Substitutions in a minibinder against an Acidobacteriota YcnI-like domain-containing protein

The binder covered a surface of strands and adjoining loops on a YcnI-like domain-containing protein from Acidobacteriota. This surface mixed small nonpolar side chains with hydroxyl groups and charged residues. All structures and outcomes described here were computed, and none was measured.

Target sequence: MKSAVFGVALTLLSAQLAFAHIRIVPAESSPGAREKYTMRVPNEKQVATIRIEGEIPGGVNVYDFEFKPGWKLDFKKDDKGRIVGAVWTGRIVPYEFVEFGMLGLNDKDSTSLVWKFIQYYEDGTKEEFTGPAGSRLPSPVTALTPAKK

Starting binder, 69 residues: QSLLARYKKQARETVRAGLSDPESATAVFARKHGYTEKDLQKEFLKLQQQNPDKKEFSEGDFVSFLVSQ

Computed backbone of the complex, before any changes:
């Protein structure tokens, strides 16, 4: 009766969303390294993206954010005034993407960075890229592999 | 189903999902360091067995485990 039909519809929707997620490039860096991280934000809906909210992982100190014409950047700070997140406000229309650079210094003792983003759309919907491995909307991850001697 | 069977199923599904995105940390790590899909499944199973209290693993958890090997 109903389960197979529901499962097929859900599978098709999930497959369509898998290729338009927010990413952090590169996906591998080294502990203690200075690295330029790129947040790639594709617009995967037929309505515009208007805001991206991000959390900076504790394993990287992001000290500079790329100036992007047409975008407003606001920082989230903790109670000591350190930047722990950012909010990018602007517009990405269907079939477009935008990239945002961040300059970081990787922690010397971390083995991965787990980034968290929320993408807000002009119709009031959002996508939270905060999920576990294999989920529909996973957190982007950077491996921190020790440099070979 | 037995616990081991559930672990193996989760490992297969999680690794397959990670590898379906060639730019994921899992896929990039696997190509750079010579891990096959079966290698990754074996490593994920080790991670599950070392953390029996944990029901979900982020890709960060898995990648950190791989880096530590």
């Amino acid at each position: 009766m109903k389960s197979a039909v529901f499962g097929v519809a859900l599978t098709l929707l999930s497959a369509q969303l898998a290729f338009a997620h927010i990413r952090i490039v590169p996906a591998e860096s080294s502990p203690g390294a200075r690295e330029k991280y790129t947040m790639r934000v594709p617009n995967e809906k037929q309505v515009a993206t208007i805001r991206i909210e991000g959390e900076i992982p504790g394993g990287v100190n992001v000290y500079d954010f790329e100036f992007k014409p047409g975008w407003k950047l606001d920082f989230k700070k903790d109670d000591k005034g350190r930047i722990v997140g950012a909010v990018w406000t602007g517009r990405i229309v269907p079939y477009e993407f935008v990239e945002f650079g961040m300059l970081g210094l990787n922690d010397k003792d971390s083995t991965s960075l787990v980034w968290k983003f929320i993408q807000y759309y002009e119709d009031g919907t959002k996508e939270e890229f905060t999920g576990p491995a294999g989920s529909r909307l996973p957190s982007p991850v950077t491996a921190l592999t020790p440099a070979k001697k | 189903q037995s616990l081991l069977a559930r672990y193996k199923k989760q490992a297969r599904e999680t690794v397959r999902a990670g590898l379906s995105d060639p730019e994921s940390a899992t896929a990039v790590f696997a190509r750079k360091h010579g891990y096959t899909e079966k290698d990754l499944q074996k490593e994920f199973l080790k991670l599950q067995q070392q953390n029996p209290d944990k029901k979900e693993f982020s890709e960060g958890d898995f990648v950190s485990f791989l880096v530590s090997q």

In the starting model, binder Thr14 and Ala17 lay against target Ala133 and Gly134, and binder Phe57 shared a backbone hydrogen bond with that alanine. Binder Asp21 and Glu23 paired with target Arg23, while binder Lys32 and His33 engaged target Glu28. Binder Ala25, Glu59 and Val63 gathered around target Val141, and the binder's fourth helix ran past target Thr111 and Ser112. Each variant was built from, and compared with, the best design so far, called the parent sequence.

Variant 1. Summary for serine 64 to asparagine: a predicted setback. In helix 4, binder Ser64 had hydrogen-bonded to target Thr111 and Ser112. Asparagine can also form such bonds, but the variant could not be placed reliably on the target. Its longer side chain may have been harder to accommodate in this parent sequence.

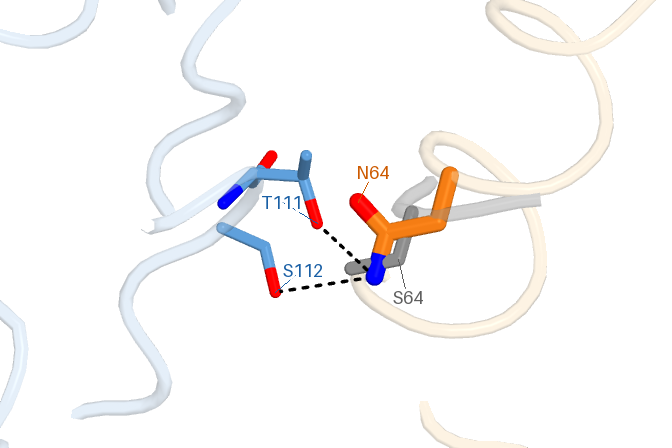
Serine 64 to asparagine, with the old side chain in gray, the new one in orange, and target Thr111 and Ser112 in blue. Each close-up shows one of several predicted models, with close polar atoms joined by dashes; the description keeps to bonds found in a majority of the models.

Variant 2. Valine 28 to isoleucine with serine 64 to asparagine behaved as a severely compromised binder in the prediction. Binder Val28, in helix 2, had rested against target Ala27. No dependable arrangement emerged, but the loss exceeded that from the asparagine alone, suggesting that the larger isoleucine added a cost in this combination.

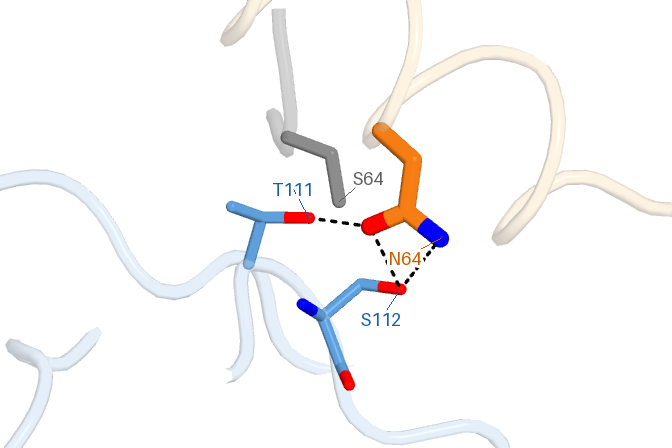
Serine 64 to asparagine beside target Thr111 and Ser112.

Variant 3. Valine 28 to leucine with serine 58 to tryptophan was logged as likely looser than the parent sequence, by computation. Binder Ser58, in a loop, had only grazed target Pro132 and Ala133. Both substitutions added bulk at the interface, but the binding geometry was uncertain and neither could be blamed individually.

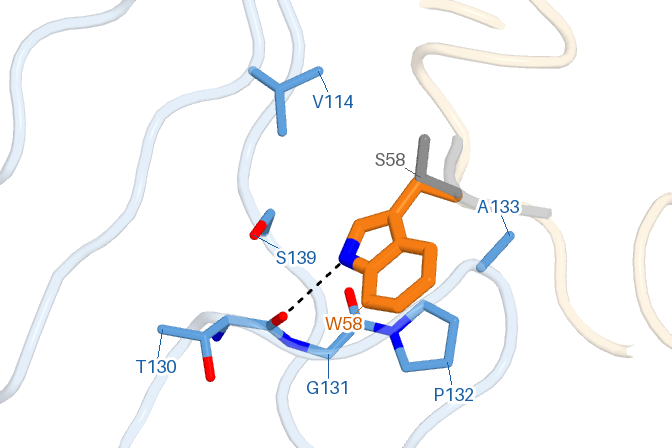
Serine 58 to tryptophan among target residues including Val114, Pro132 and Ala133.

Variant 4. Status of glutamate 23 to aspartate: predicted affinity roughly retained. Binder Glu23 had reached from its loop to lie along target Arg23 and form a salt bridge. Aspartate, shorter by a methylene group, only brushed target Arg23 and Ala27, so that bridge appeared dispensable here. The parent sequence stayed unchanged.

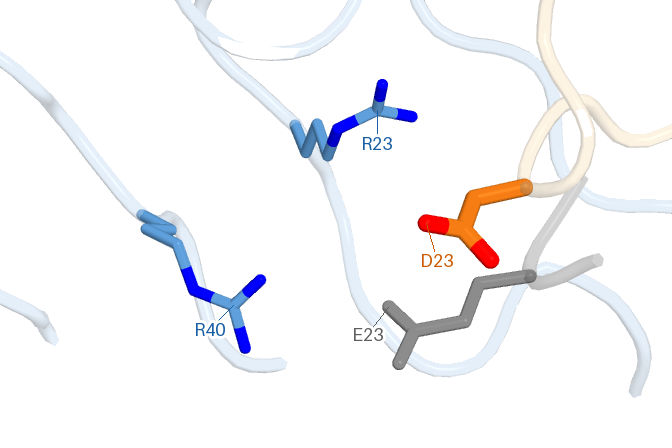
Glutamate 23 to aspartate near target Arg23 and Arg40.

Variant 5. Summary for lysine 32 to arginine with serine 64 to aspartate: a large predicted setback. Binder Lys32, in helix 2, had formed a salt bridge with target Glu28, and arginine preserved its charge. Aspartate put a charge where a neutral hydroxyl had met target Thr111 and Ser112. Partly burying that charge could have been costly, but there was no trustworthy pose and the substitutions were not separated.

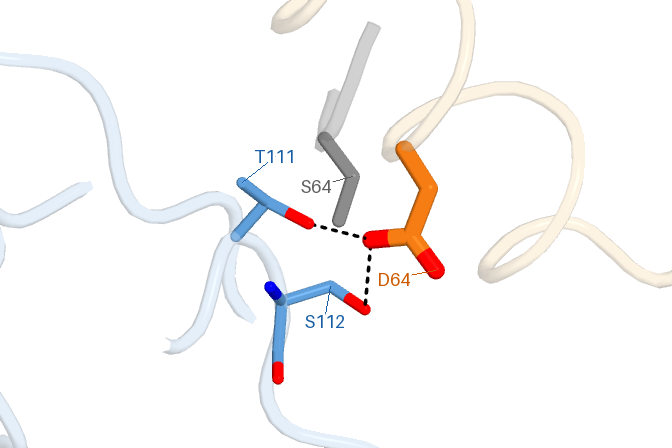
Serine 64 to aspartate beside target Thr111 and Ser112.

Variant 6. Glutamate 56 to tyrosine with valine 63 to tyrosine was modelled as a much weaker binder. Binder Glu56, in a loop, had skimmed target Pro132, whereas binder Val63 in helix 4 sat against target Val141 and Ala143. An aromatic ring may have been too large for the valine's space, although the unresolved complex left either tyrosine a possible cause.

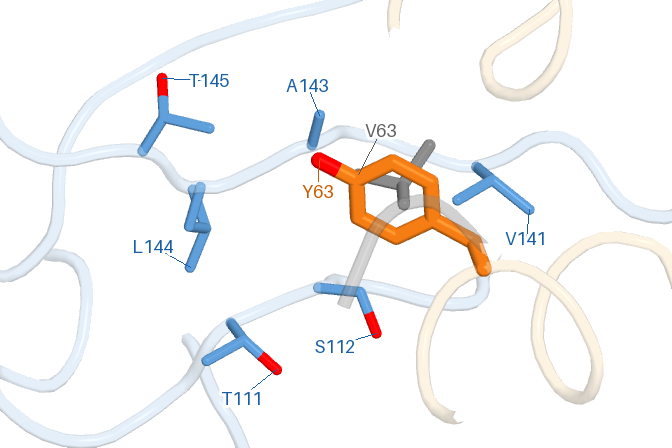
Valine 63 to tyrosine among target residues including Ser112, Val141 and Ala143.

Variant 7. Glycine 18 to leucine was predicted to bind more tightly than the parent sequence. Binder Gly18, in helix 1, had made no lasting contact, while leucine reached target Ala133. The gain plausibly came from covering that alanine's methyl group, and leucine's greater preference for helices may have helped. Leu18 was carried forward.

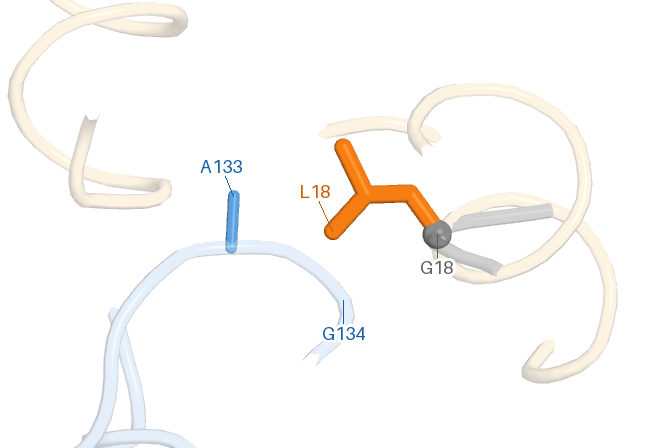
Glycine 18 to leucine beside target Ala133 and Gly134.

Variant 8. Status of leucine 18 to lysine: computed affinity sharply diminished. The leucine that had covered target Ala133 gave way to a flexible, charged side chain, and the binder no longer settled into a clear position. Lysine also suits helices, so the result suggested that nonpolar character mattered at this site.

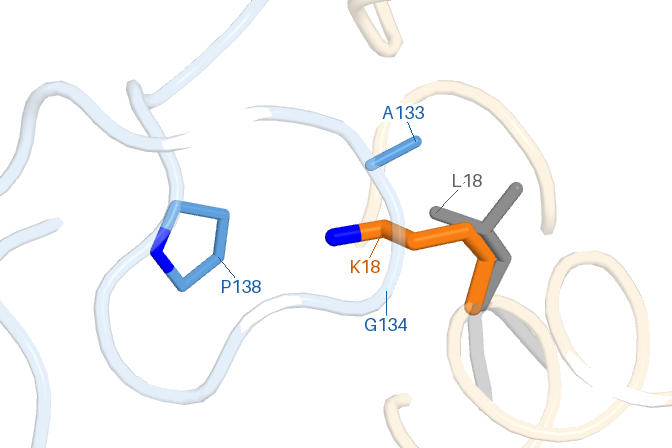
Leucine 18 to lysine near target Ala133, Gly134 and Pro138.

Variant 9. Summary for aspartate 21 to serine with serine 24 to alanine: a large predicted setback. Both residues lay in the binder loop before helix 2, where Asp21 had formed a salt bridge with target Arg23 and Ser24 had lightly touched target Arg23 and Ala27. Losing the charge pair seemed the likelier cause, but neither substitution was tested alone and the placement was unreliable.

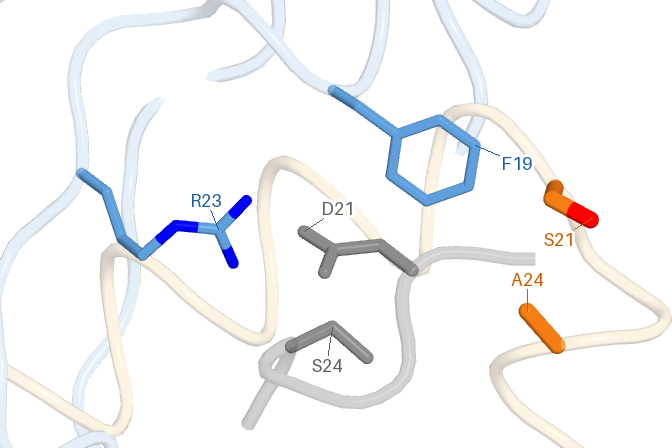
Aspartate 21 to serine and serine 24 to alanine, laid onto the earlier design's pose, with target Phe19 and Arg23.

Variant 10. Glutamate 56 to lysine behaved as a compromised binder in the model. In this parent sequence, binder Glu56 leaned on target Pro132, whereas lysine kept no consistent contact. The lost packing may have explained the decline, though reversing the charge could also have disturbed the binder's own loop.

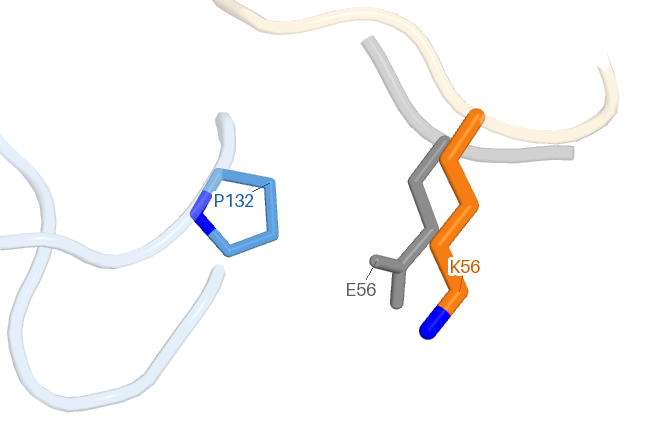
Glutamate 56 to lysine near target Pro132.

Variant 11. Serine 58 to asparagine with valine 67 to glutamine was logged with a prediction of tighter binding. Binder Asn58 now rested against target Val114. In helix 4, binder Val67 had packed against target Thr111, Leu144 and Thr145; glutamine instead hydrogen-bonded to the backbone of target Thr111 and Leu144, and to target Thr145. An amide plausibly suited these polar groups, though the credit could not be divided. Elsewhere, binder Val28, Phe29 and Lys32 lost their packing against target Ala27, Thr145 and Glu28, respectively. Both substitutions were carried forward.

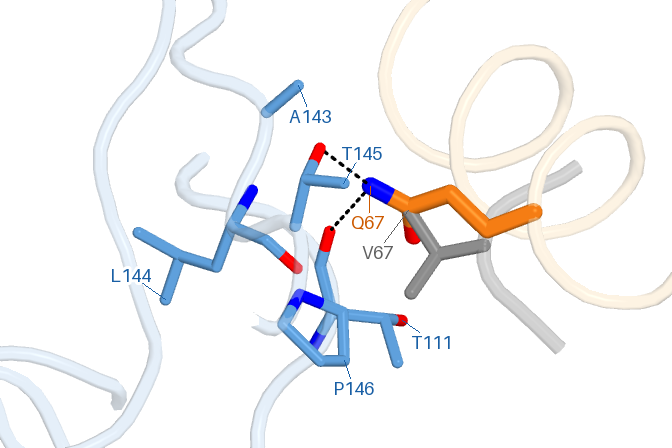
Valine 67 to glutamine among target residues including Thr111, Leu144 and Thr145.

Variant 12. Status of valine 28 to alanine: predicted affinity diminished. Binder Val28 had been only marginally in touch with target Ala27 and Glu28. Alanine still grazed target Ala27, and binder Glu23 gained packing against target Arg23. These small contact changes did not explain the loss.

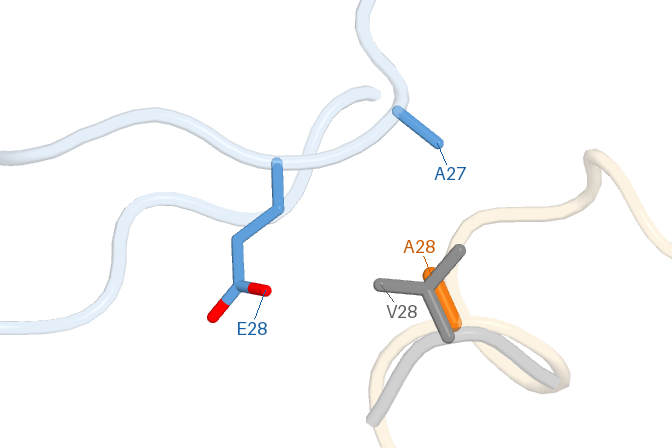
Valine 28 to alanine near target Ala27 and Glu28.

Variant 13. Summary for alanine 25 to phenylalanine with serine 64 to threonine: a large predicted setback. Binder Ala25, in helix 2, had sat directly against target Val141, probably leaving little room for a ring. Threonine kept a hydroxyl but added a branch at the position facing target Thr111 and Ser112. Either could have crowded the interface, and no convincing complex emerged to distinguish them.

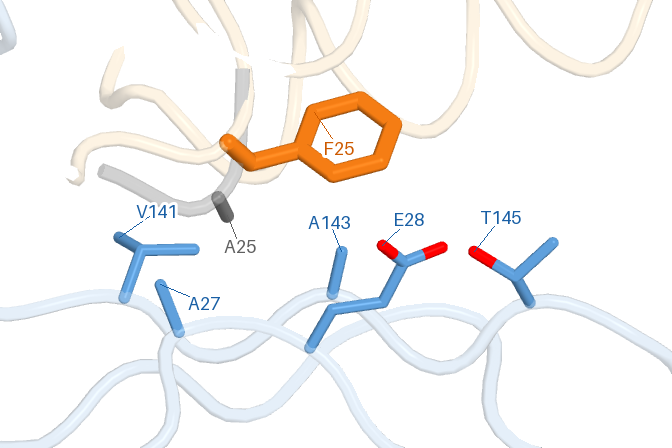
Alanine 25 to phenylalanine among target residues including Ala27, Val141 and Ala143.

Variant 14. Serine 24 to threonine behaved as an improved binder in the prediction. Binder Ser24 had brushed target Arg23 and Ala27, and threonine brushed only the latter, while neighbouring binder Glu23 gained packing against target Arg23. Threonine's own contacts did not account for the gain, but its branched side chain may have steadied the loop. Thr24 was carried forward.

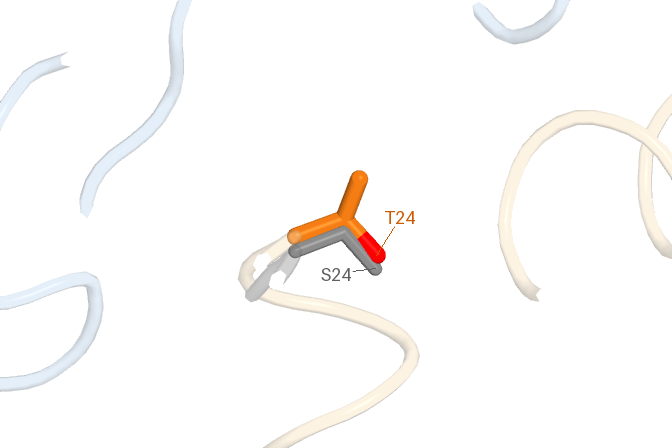
Serine 24 to threonine, with no target residue close enough to be drawn.

Variant 15. Valine 63 to isoleucine was computed to be about on par with the parent sequence. Isoleucine kept the valine's contact with target Ala143 and also reached target Ser112. Binder Glu23 gained a salt bridge to target Arg23, while binder Gln67 lost its hydrogen bond to target Thr145. These changes may have offset one another, and valine was kept.

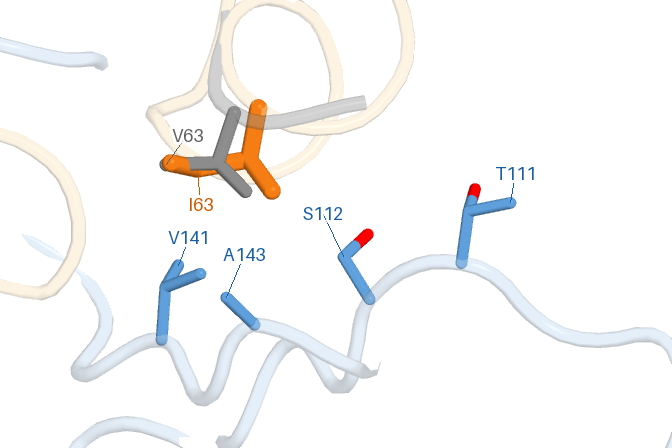
Valine 63 to isoleucine with target Thr111, Ser112, Val141 and Ala143.

Variant 16. Status of glutamine 10 to lysine with serine 64 to asparagine: predicted affinity roughly retained. Binder position 10, in helix 1, had no persistent target contact with either side chain. Binder Asn64 preserved the hydrogen bonds to target Thr111 and Ser112, although binder Gln67 lost its bond to the backbone of target Leu144. The cost of asparagine in the first variant therefore seemed to depend on the surrounding sequence. Neither substitution was adopted.

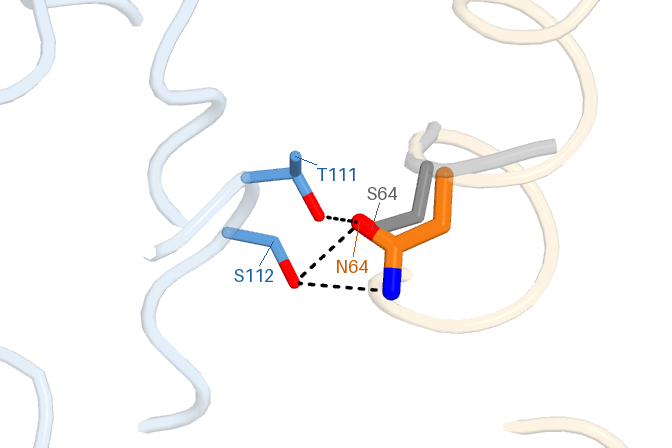
Serine 64 to asparagine with target Thr111 and Ser112.

Variant 17. Summary for phenylalanine 29 to methionine with aspartate 39 to glutamine: a predicted improvement. Binder Phe29, in helix 2, had lacked a stable contact in this parent sequence, whereas the more flexible methionine settled against target Ala143. Binder position 39, in helix 3, engaged the target steadily in neither form. Binder Glu23 gained salt bridges to target Arg23 and Arg40, and binder His33 gained a hydrogen bond to target Glu28. Methionine offered the more direct explanation, but an indirect effect of glutamine could not be excluded. Both were kept.

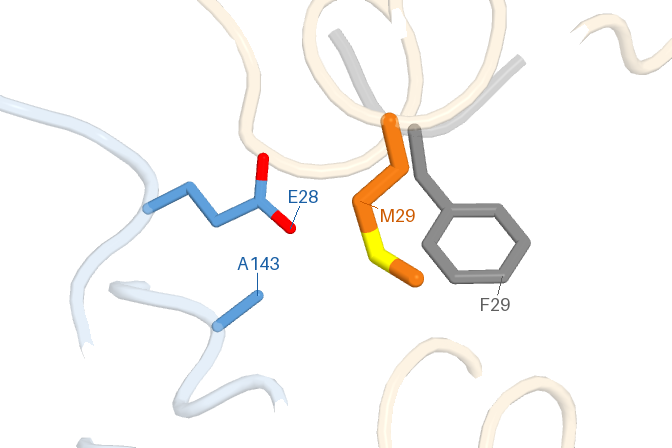
Phenylalanine 29 to methionine near target Glu28 and Ala143.

Variant 17 was the best design overall and was predicted to bind far better than the start. It carried the new residues Leu18, Thr24, Met29, Gln39, Asn58 and Gln67.

Final sequence: QSLLARYKKQARETVRALLSDPETATAVMARKHGYTEKQLQKEFLKLQQQNPDKKEFNEGDFVSFLQSQ

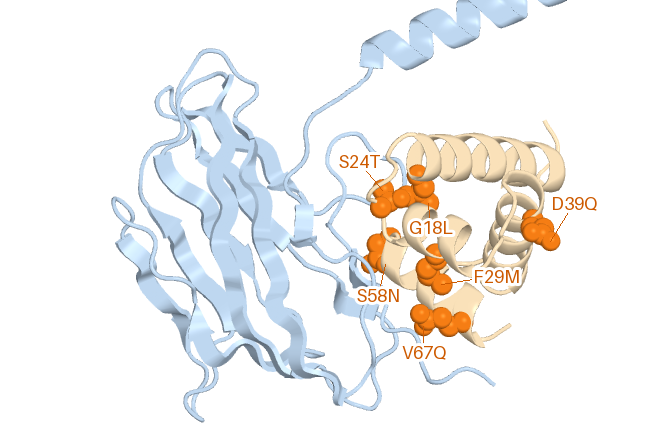
The final complex, with the target in pale blue, the binder in pale orange, and side chains that differ from the start as orange spheres.

Against this target, the predictions favored aliphatic side chains sized to its small nonpolar residues: binder Leu18 over target Ala133, binder Ala25 against target Val141, and valine or isoleucine at binder position 63 against target Ala143. Binder Met29 on target Ala143 and binder Asn58 on target Val114 extended this coverage, although each arrived with another substitution. At the margins, the models preferred threonine to serine at binder position 24, valine to alanine at 28, and glutamate to lysine at 56.

The favored designs also matched the target's polar groups. Acidic residues at binder positions 21 and 23 faced target Arg23, and binder Lys32 and His33 faced target Glu28. Neutral hydrogen-bonding side chains at binder positions 64 and 67 met target Thr111, Ser112 and the backbone of Leu144, while the backbones of binder Phe57 and Gly60 bonded to target Ala133 and Ser112, respectively.

The predictions argued most directly against lysine at binder position 18 or 56. Aromatic rings at binder positions 25, 56, 58 or 63, larger side chains at 28, aspartate at 64 and loss of the acid at 21 all appeared in disfavored variants, though only within pairs of substitutions. Serine remained the safest predicted choice at binder position 64.